The target is a STAS domain-containing protein from Thioalkalivibrio; the sequence used may cover only one domain. Its site is a mostly helical surface where nonpolar and polar side chains are flanked by charged ones. All structures and outcomes here are computed predictions, not measurements, and real binding may differ.

Target sequence: MNTNEQPAIELPERLRIDAVETLTETARQPLDQGQPLRLDGDSVRDTDTAGLQLLAMLRREADRRGQPMTLDPVSPALESGLQRLGLEGHVQDSANPQGS

Starting minibinder, 94 residues: SERLIRALVELARVYSKIYARVTGKPGAGDNIPEEYEEARERIFEELKGVDEDELYALSNLASEVAFEVFEAEEELSDEELEEIFREKLRKVLN

Predicted complex (target, then binder):
Amino acid sequence: MNTNEQPAIELPERLRIDAVETLTETARQPLDQGQPLRLDGDSVRDTDTAGLQLLAMLRREADRRGQPMTLDPVSPALESGLQRLGLEGHVQDSANPQGS
Amino acid sequence: SERLIRALVELARVYSKIYARVTGKPGAGDNIPEEYEEARERIFEELKGVDEDELYALSNLASEVAFEVFEAEEELSDEELEEIFREKLRKVLN
Repeated sequence: MNTNEQPAIELPERLRIDAVETLTETARQPLDQGQPLRLDGDSVRDTDTAGLQLLAMLRREADRRGQPMTLDPVSPALESGLQRLGLEGHVQDSANPQGS
Repeated sequence: SERLIRALVELARVYSKIYARVTGKPGAGDNIPEEYEEARERIFEELKGVDEDELYALSNLASEVAFEVFEAEEELSDEELEEIFREKLRKVLN
């Protein structure tokens, strides 16, 4: 019964270039441990293209390693940014989109 | 324009540094936020009247190039990156 044992990484309210280093370091822990990468985007209120591209990079690396990644929930601001980059399907729907 | 292409090369280098950190490789420097903001400002100046849709499209292009740089076994020169961007921009602009 381990469906929700791993804590989600809470994305910051400002998902922008300034948050990229810290978010990357936090995400590397589950990646390096072979664990699912779970992201919670509910708090995101502001984005730039660097923050959004980081999410795509995390998905690409998780896929390369064969690890699941989820992004759930998604705030309106985050959804808008992902849609404008054409990333909503690739970032939100990982190998286990039903995991909520 | 050549100034736009150079700014896109700088953005791709920033994204390549970010991706290197995502994969677990040491970053090539600590100035990522400053380099990002500088590249973004140059792109805005070159496009004069840029809307955000154009910036988003250019960000995707720079990210594609950054992945190509990362997957290449050899470092790519500025000239090589500029040529890659010239080709990709021709496709976008048609």

Each round mutates the binder's parent sequence, meaning the best design up to that point.

## Round 1

The mutations are Y19->I + G24->S + Y56->I + S59->V. In binder helix 1, Y19 rests against target M57 and R60, while loop residue G24 grazes target R28. In helix 3, Y56 covers target T49, R84 and L85, and S59 touches target T49 and hydrogen-bonds to Q53.

The modelled interface deteriorates sharply. S24 gains hydrogen bonds to target R28 and D32, but I19 loses target R60, I56 loses T49, and V59 cannot bond to Q53. These losses probably outweigh the gain.

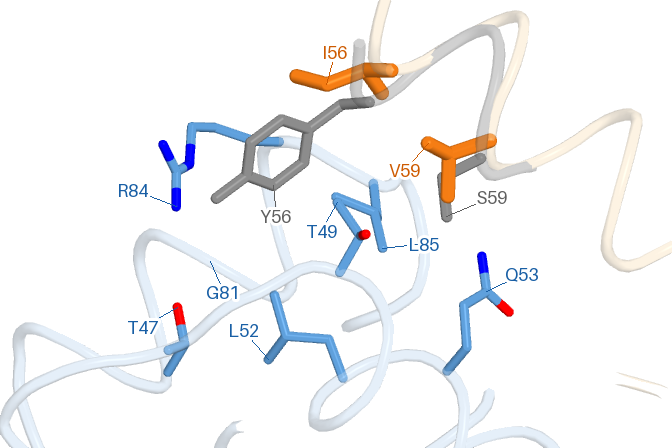
Y56->I + S59->V near target T49, Q53, R84 and L85, with old side chains gray, new ones orange and target residues blue. Dashes in these pictures mark polar contacts in a single prediction; the discussion ignores those that don't recur across predictions.

## Round 2

Y15->F + D53->E alters helices 1 and 3. Binder Y15 hydrogen-bonds to target T49 and lies against A50, Q53 and M57; binder D53 forms a salt bridge with target R84.

The pair is predicted to be harmful. F15 keeps the packing and E53 the bridge, but hydrogen bonds from binder positions 15 and 36 to target T49 disappear, as does binder E52's bridge to target R84. The missing tyrosine hydroxyl is a plausible cause, though it is not tested alone.

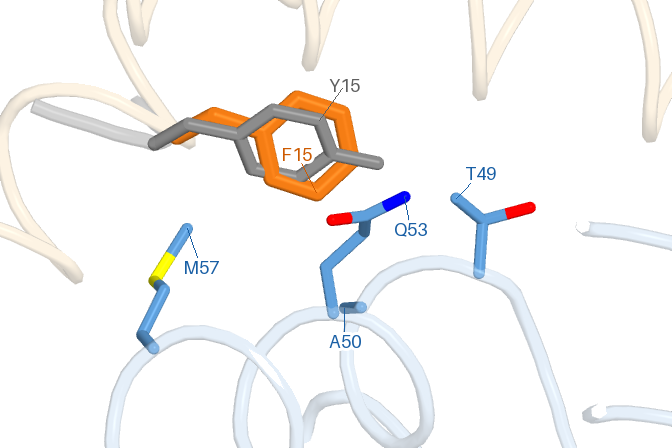
Y15->F beside target T49, A50, Q53 and M57.

## Round 3

Y15->T + R21->P + Y36->K + S59->G replaces the binder's Y15, Y36 and S59, all neighbors of target T49. Y36, in helix 2, also contacts target I17, D48 and A50, while R21, in helix 1, pairs with target E21 and makes a backbone hydrogen bond with R28.

The prediction is far worse. The binder cannot be placed reliably, so its new contacts are unknown. Losing aromatic packing and putting proline in a helix could both contribute.

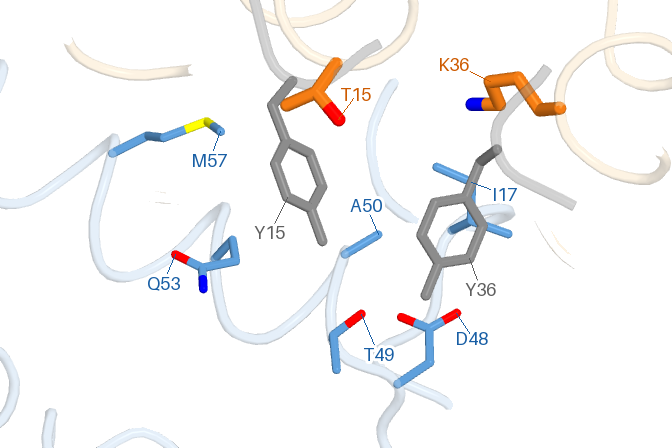
Y36->K + Y15->T, overlaid on the parent's pose, near target I17, T49, A50 and M57.

## Round 4

In P33->S + F67->Q, the binder exchanges a helix 2 proline touching target I17 and a helix 3 phenylalanine touching target M57 and R60.

The change is predicted to be harmless but brings no clear gain, and it is not kept. S33 retains target I17 and hydrogen-bonds to D18, whereas Q67 only brushes target R60. The new bond may offset the lost packing.

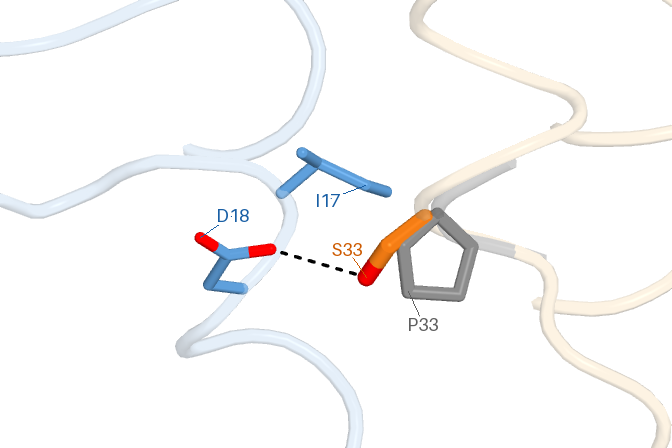
P33->S beside target I17 and D18.

## Round 5

P33->R + F67->W places larger side chains at the same positions, facing target I17 and target M57 and R60, respectively.

The modelled interface holds about level, and the parent sequence stays. R33 adds a salt bridge to target D18. W67 contacts target R60 but not M57, and binder E71 loses its bridge to that arginine, so gains and losses may again cancel.

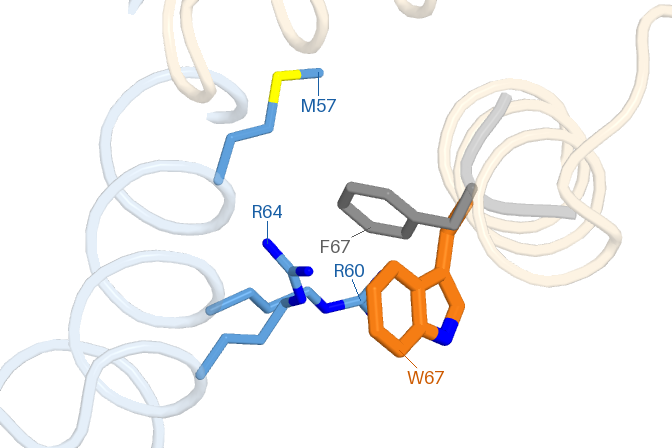
F67->W near target M57, R60 and R64.

## Round 6

G24->W + Y56->D enlarges the loop glycine near target R28 and puts an acid in place of the ring over target T49, R84 and L85.

The modelled interface deteriorates. W24 engages target R28 and D32, and D56 bonds to target T49 and pairs with R84. However, binder Y15 and Y36 lose their hydrogen bonds to target T49, suggesting that the new contacts disturb a better arrangement.

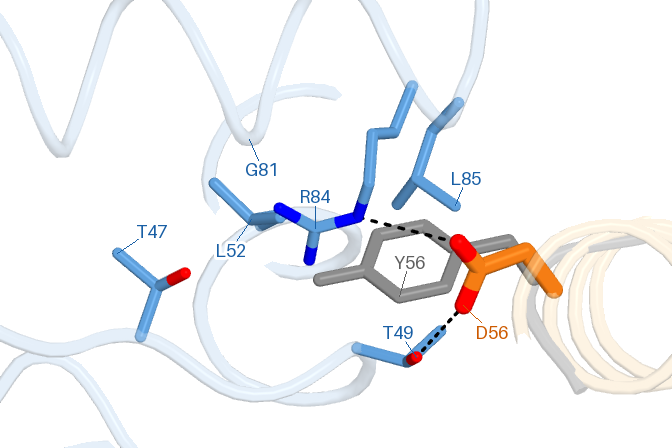
Y56->D among target T49, R84 and L85.

## Round 7

Next comes Y15->F + Y36->H + S59->T + E71->P. Binder Y15, Y36 and S59 surround target T49, and E71, in helix 3, pairs with target R60.

This combination is predicted to be harmful. F15 loses target Q53 and M57, H36 retains only target I17, T59 no longer bonds to target Q53, and P71 has no lasting contact. Erosion of the polar network is a likely reason, perhaps with helix strain from proline.

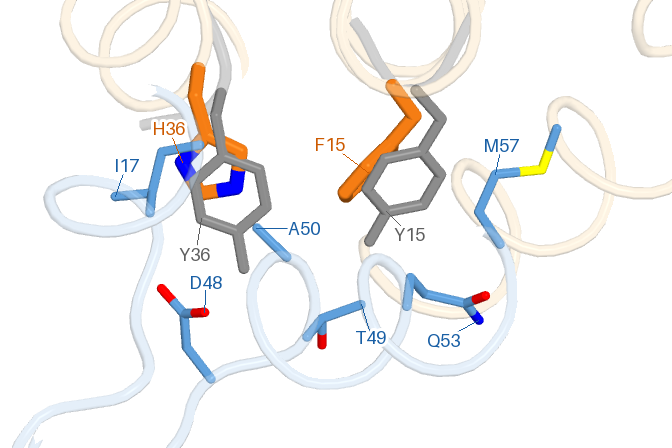
Y15->F + Y36->H near target I17, D48, T49 and A50.

## Round 8

Y19->M + E37->I + E52->Y + Y56->E spans the binder's helices. Y19 contacts target M57 and R60, E37 touches target I17 near the like-charged D48, and E52 and Y56 both engage target R84.

A large deterioration follows in the model. M19 keeps only target M57, I37 and Y52 make no stable contact, and E56 merely skims target T49 and L85. Any relief of charge repulsion seems small beside the lost packing and salt bridge.

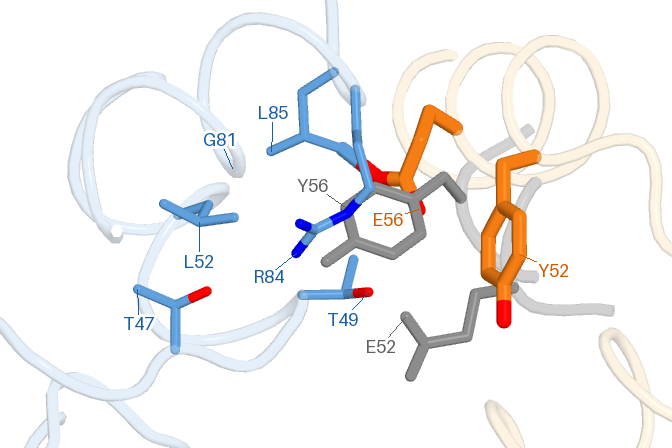
Y56->E + E52->Y near target T49, R84 and L85.

## Round 9

P33->K + F67->I returns to the proline against target I17 and the ring against target M57 and R60.

The modelled interface improves, and this variant becomes the parent sequence. K33 lies along target I17 and D18 and forms a salt bridge with the latter, while I67 contacts target R60. Binder E37 no longer sits near target D48, though binder R21 loses its bridge to target E21. The new charge pair probably helps, but arginine also made it in round 5 without a net gain, so the residue at 67 may matter too.

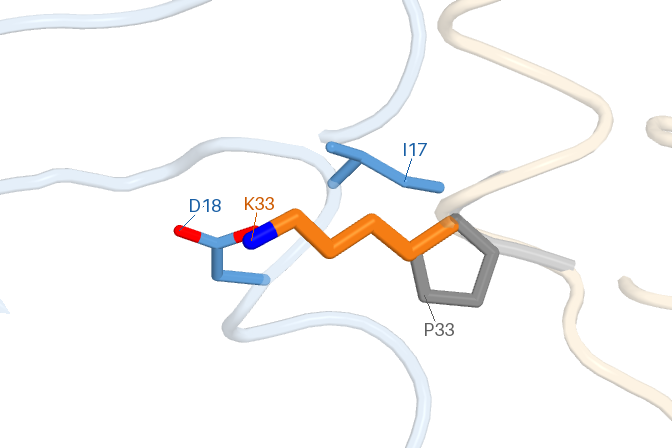
P33->K beside target I17 and D18.

## Round 10

The new parent receives Y15->G + V22->I + Y56->H + I67->V. Binder Y15 and Y56 flank target T49, V22 in helix 1 touches target M57, L58 and E61, and I67 meets target R60.

The set is predicted to be very harmful. I22 adds target T24 and L54 and V67 keeps R60, but G15 has hardly any contact and H56 shifts to target G86. Extra packing at 22 apparently cannot compensate for the space left at 15.

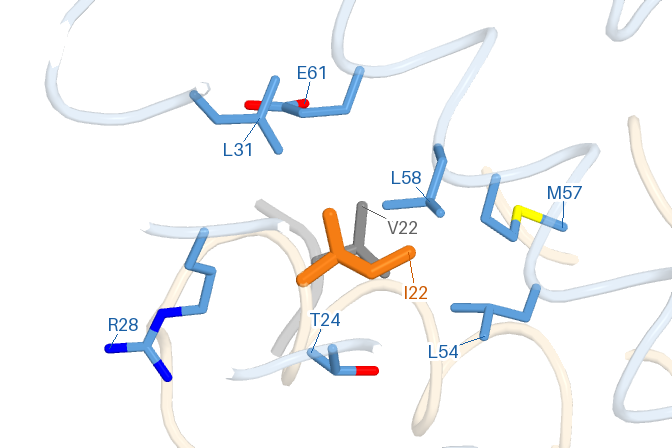
V22->I among target T24, L54, M57, L58 and E61.

## Round 11

Y19->A + Y56->K replaces one ring lying on target M57 and R60 and another on target T49, R84 and L85.

The modelled interface deteriorates greatly. A19 reaches only target M57, and K56 moves from target T49 toward Q83. Binder D53 loses its bridge to target R84, and binder N60 its bond to target Q53. Reduced packing and a positive charge beside target R84 may both be responsible.

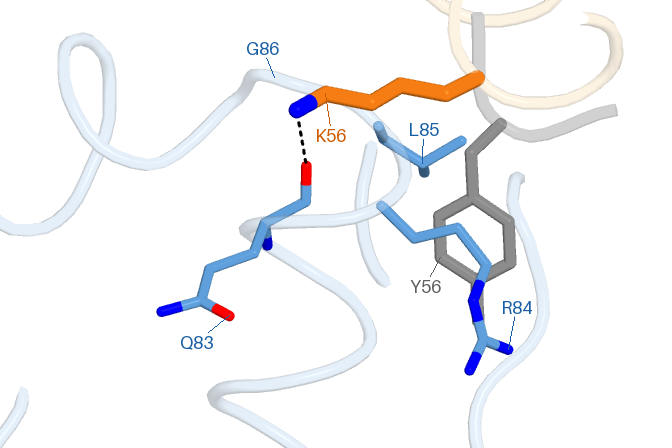
Y56->K near target Q83, R84, L85 and G86, with the parent overlaid on the new pose.

## Round 12

Y15->S + E52->I + Y56->W + S63->D changes binder Y15 and S63, both against target Q53, and binder E52 and Y56, both against target R84.

The predicted harm is large. S15 scarcely reaches the target, I52 disengages, and W56 contacts only target R84. D63 preserves the serine's hydrogen bond to target Q53, but binder N60 loses its own. Lost packing at 15 and lost salt bridges to target R84 are likely contributors.

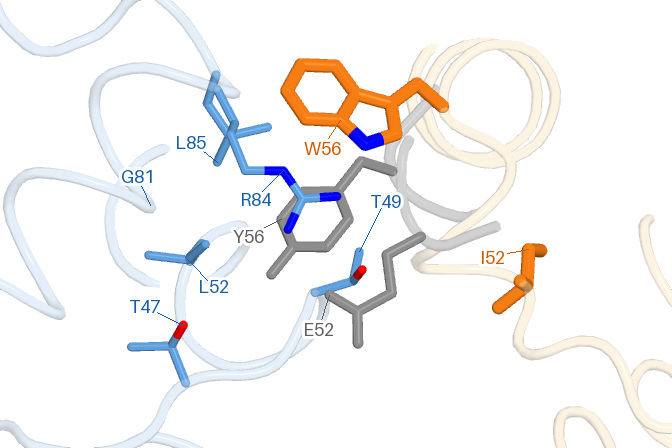
Y56->W + E52->I near target T49, R84 and L85.

## Round 13

With Y15->M + Y19->R + E52->K + Y56->L, the binder swaps the helix 1 tyrosines on target M57 and the glutamate and tyrosine on target R84.

The modelled interface is much poorer. M15 and L56 retain most packing but lose target T49, R19 sits near target R60 and R64, and K52 makes no persistent contact. Charge repulsion and missing hydrogen bonds could explain the decline.

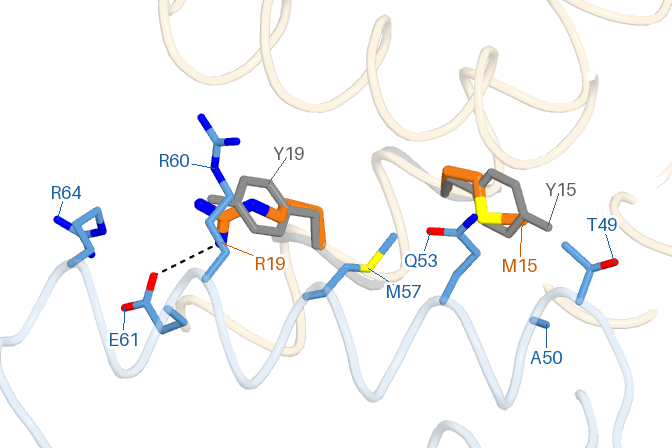
Y15->M + Y19->R near target T49, Q53, M57, R60 and R64.

## Round 14

This round tests Y19->R + R21->Q + D30->H + N60->M. Binder Y19 contacts target M57 and R60, R21 has a backbone hydrogen bond with target R28, and loop residue D30 has no regular partner. N60, in helix 3, bonds to target Q53 and the L85 backbone.

Together they are predicted to be harmful. Q21 keeps the backbone bond and H30 grazes target E21. The likelier costs are R19, close to the positive target R60, and M60, which lacks asparagine's hydrogen bonds.

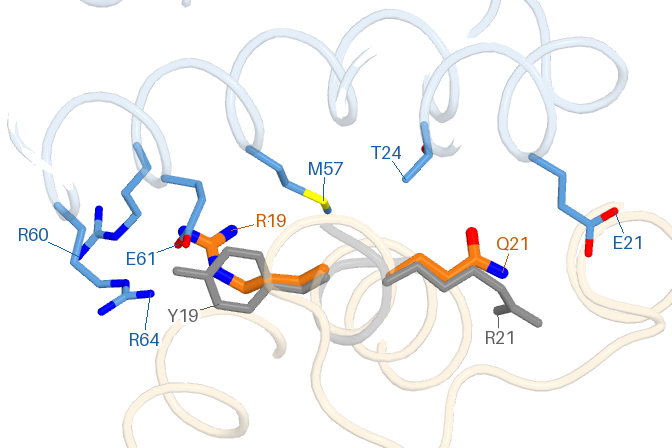
Y19->R + R21->Q near target E21, M57 and R60.

## Round 15

D30->S + Y56->G changes the same loop position and removes the side chain covering target T49, R84 and L85.

The pair is predicted to be harmless, without displacing the parent sequence. S30 remains unengaged, G56 only brushes target T49 and L85, and binder R21 regains its bridge to target E21. The contacts do not fully explain this tolerance. It suggests that earlier declines involving position 56 reflect the accompanying mutations or the particular replacement more than loss of the ring.

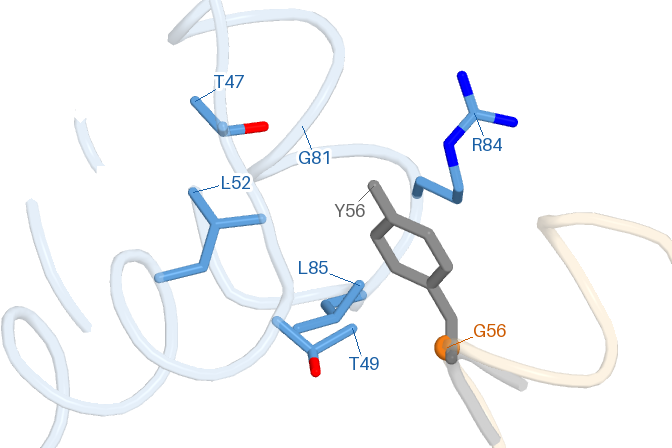
Y56->G near target T49, R84 and L85.

## Round 16

The mutations are T23->R + R40->Q + S59->N + S63->A. Binder T23, in helix 1, touches target E61 and has a backbone hydrogen bond with R65. Binder R40, in helix 2, lies near the like-charged target R16, and both serines bond to target Q53.

The modelled interface improves, and the mutations are kept. R23 forms a salt bridge with target E61 and rests against R64 despite their shared charge. Q40 and N59 hydrogen-bond to target T49, while A63 still touches target Q53. The new bonds and relief of repulsion at 40 plausibly outweigh the lost serine bonds, though no single mutation can be credited.

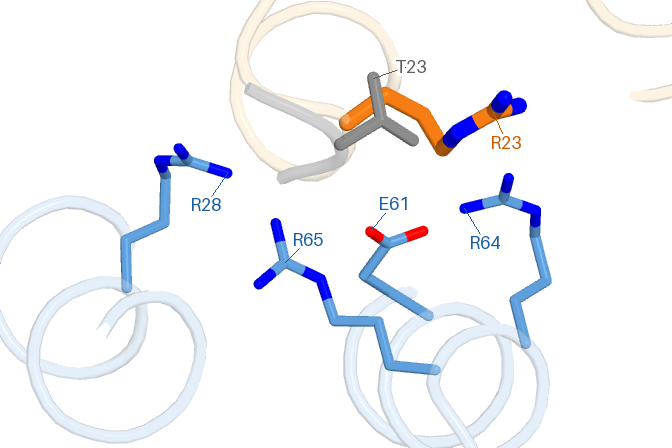
T23->R among target R28, E61, R64 and R65.

## The resulting design

The best design overall comes from round 16 and carries T23->R + P33->K + R40->Q + S59->N + S63->A + F67->I. Its interface is confidently predicted and improves on the starting model.

Final sequence: SERLIRALVELARVYSKIYARVRGKPGAGDNIKEEYEEAQERIFEELKGVDEDELYALNNLAAEVAIEVFEAEEELSDEELEEIFREKLRKVLN

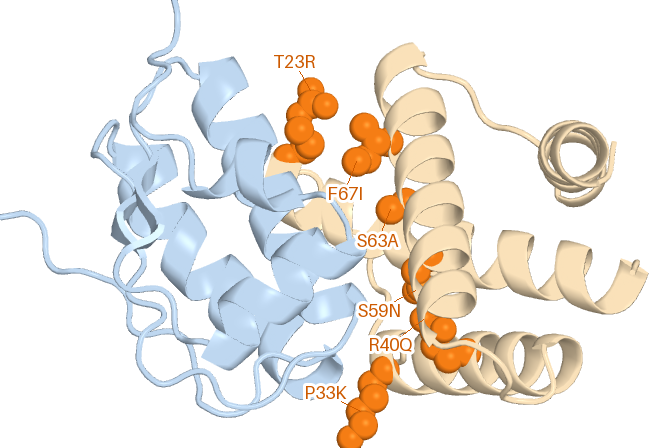
The final complex, with the target pale blue, the binder pale orange and side chains that differ from the start as orange spheres.

## What the target wants

The predictions favor tyrosines at binder positions 15, 19 and 36. Y15 and Y36 combine packing around target A50 with hydrogen bonds to T49, while Y19 spans target M57 and R60, alongside the binder's nonpolar I18 and V22. Every variant replacing one of these tyrosines fares worse, although each also carries other mutations.

Around this core, the favored design uses neutral amides: Q40 and N59 toward target T49, and N60 toward target Q53 and L85. Small A63 and aliphatic I67 supply further packing. At the edges it matches charges, with positive residues at 23 and 33 facing target E61 and D18, acids at 52 and 53 facing target R84, and E71 facing target R60. Binder Y56 appears dispensable despite its broad contact.

The predictions disfavor positive side chains facing target R60 or R84, new prolines in the contacting helices, and peripheral contacts gained at the expense of the hydrogen bonds around target T49.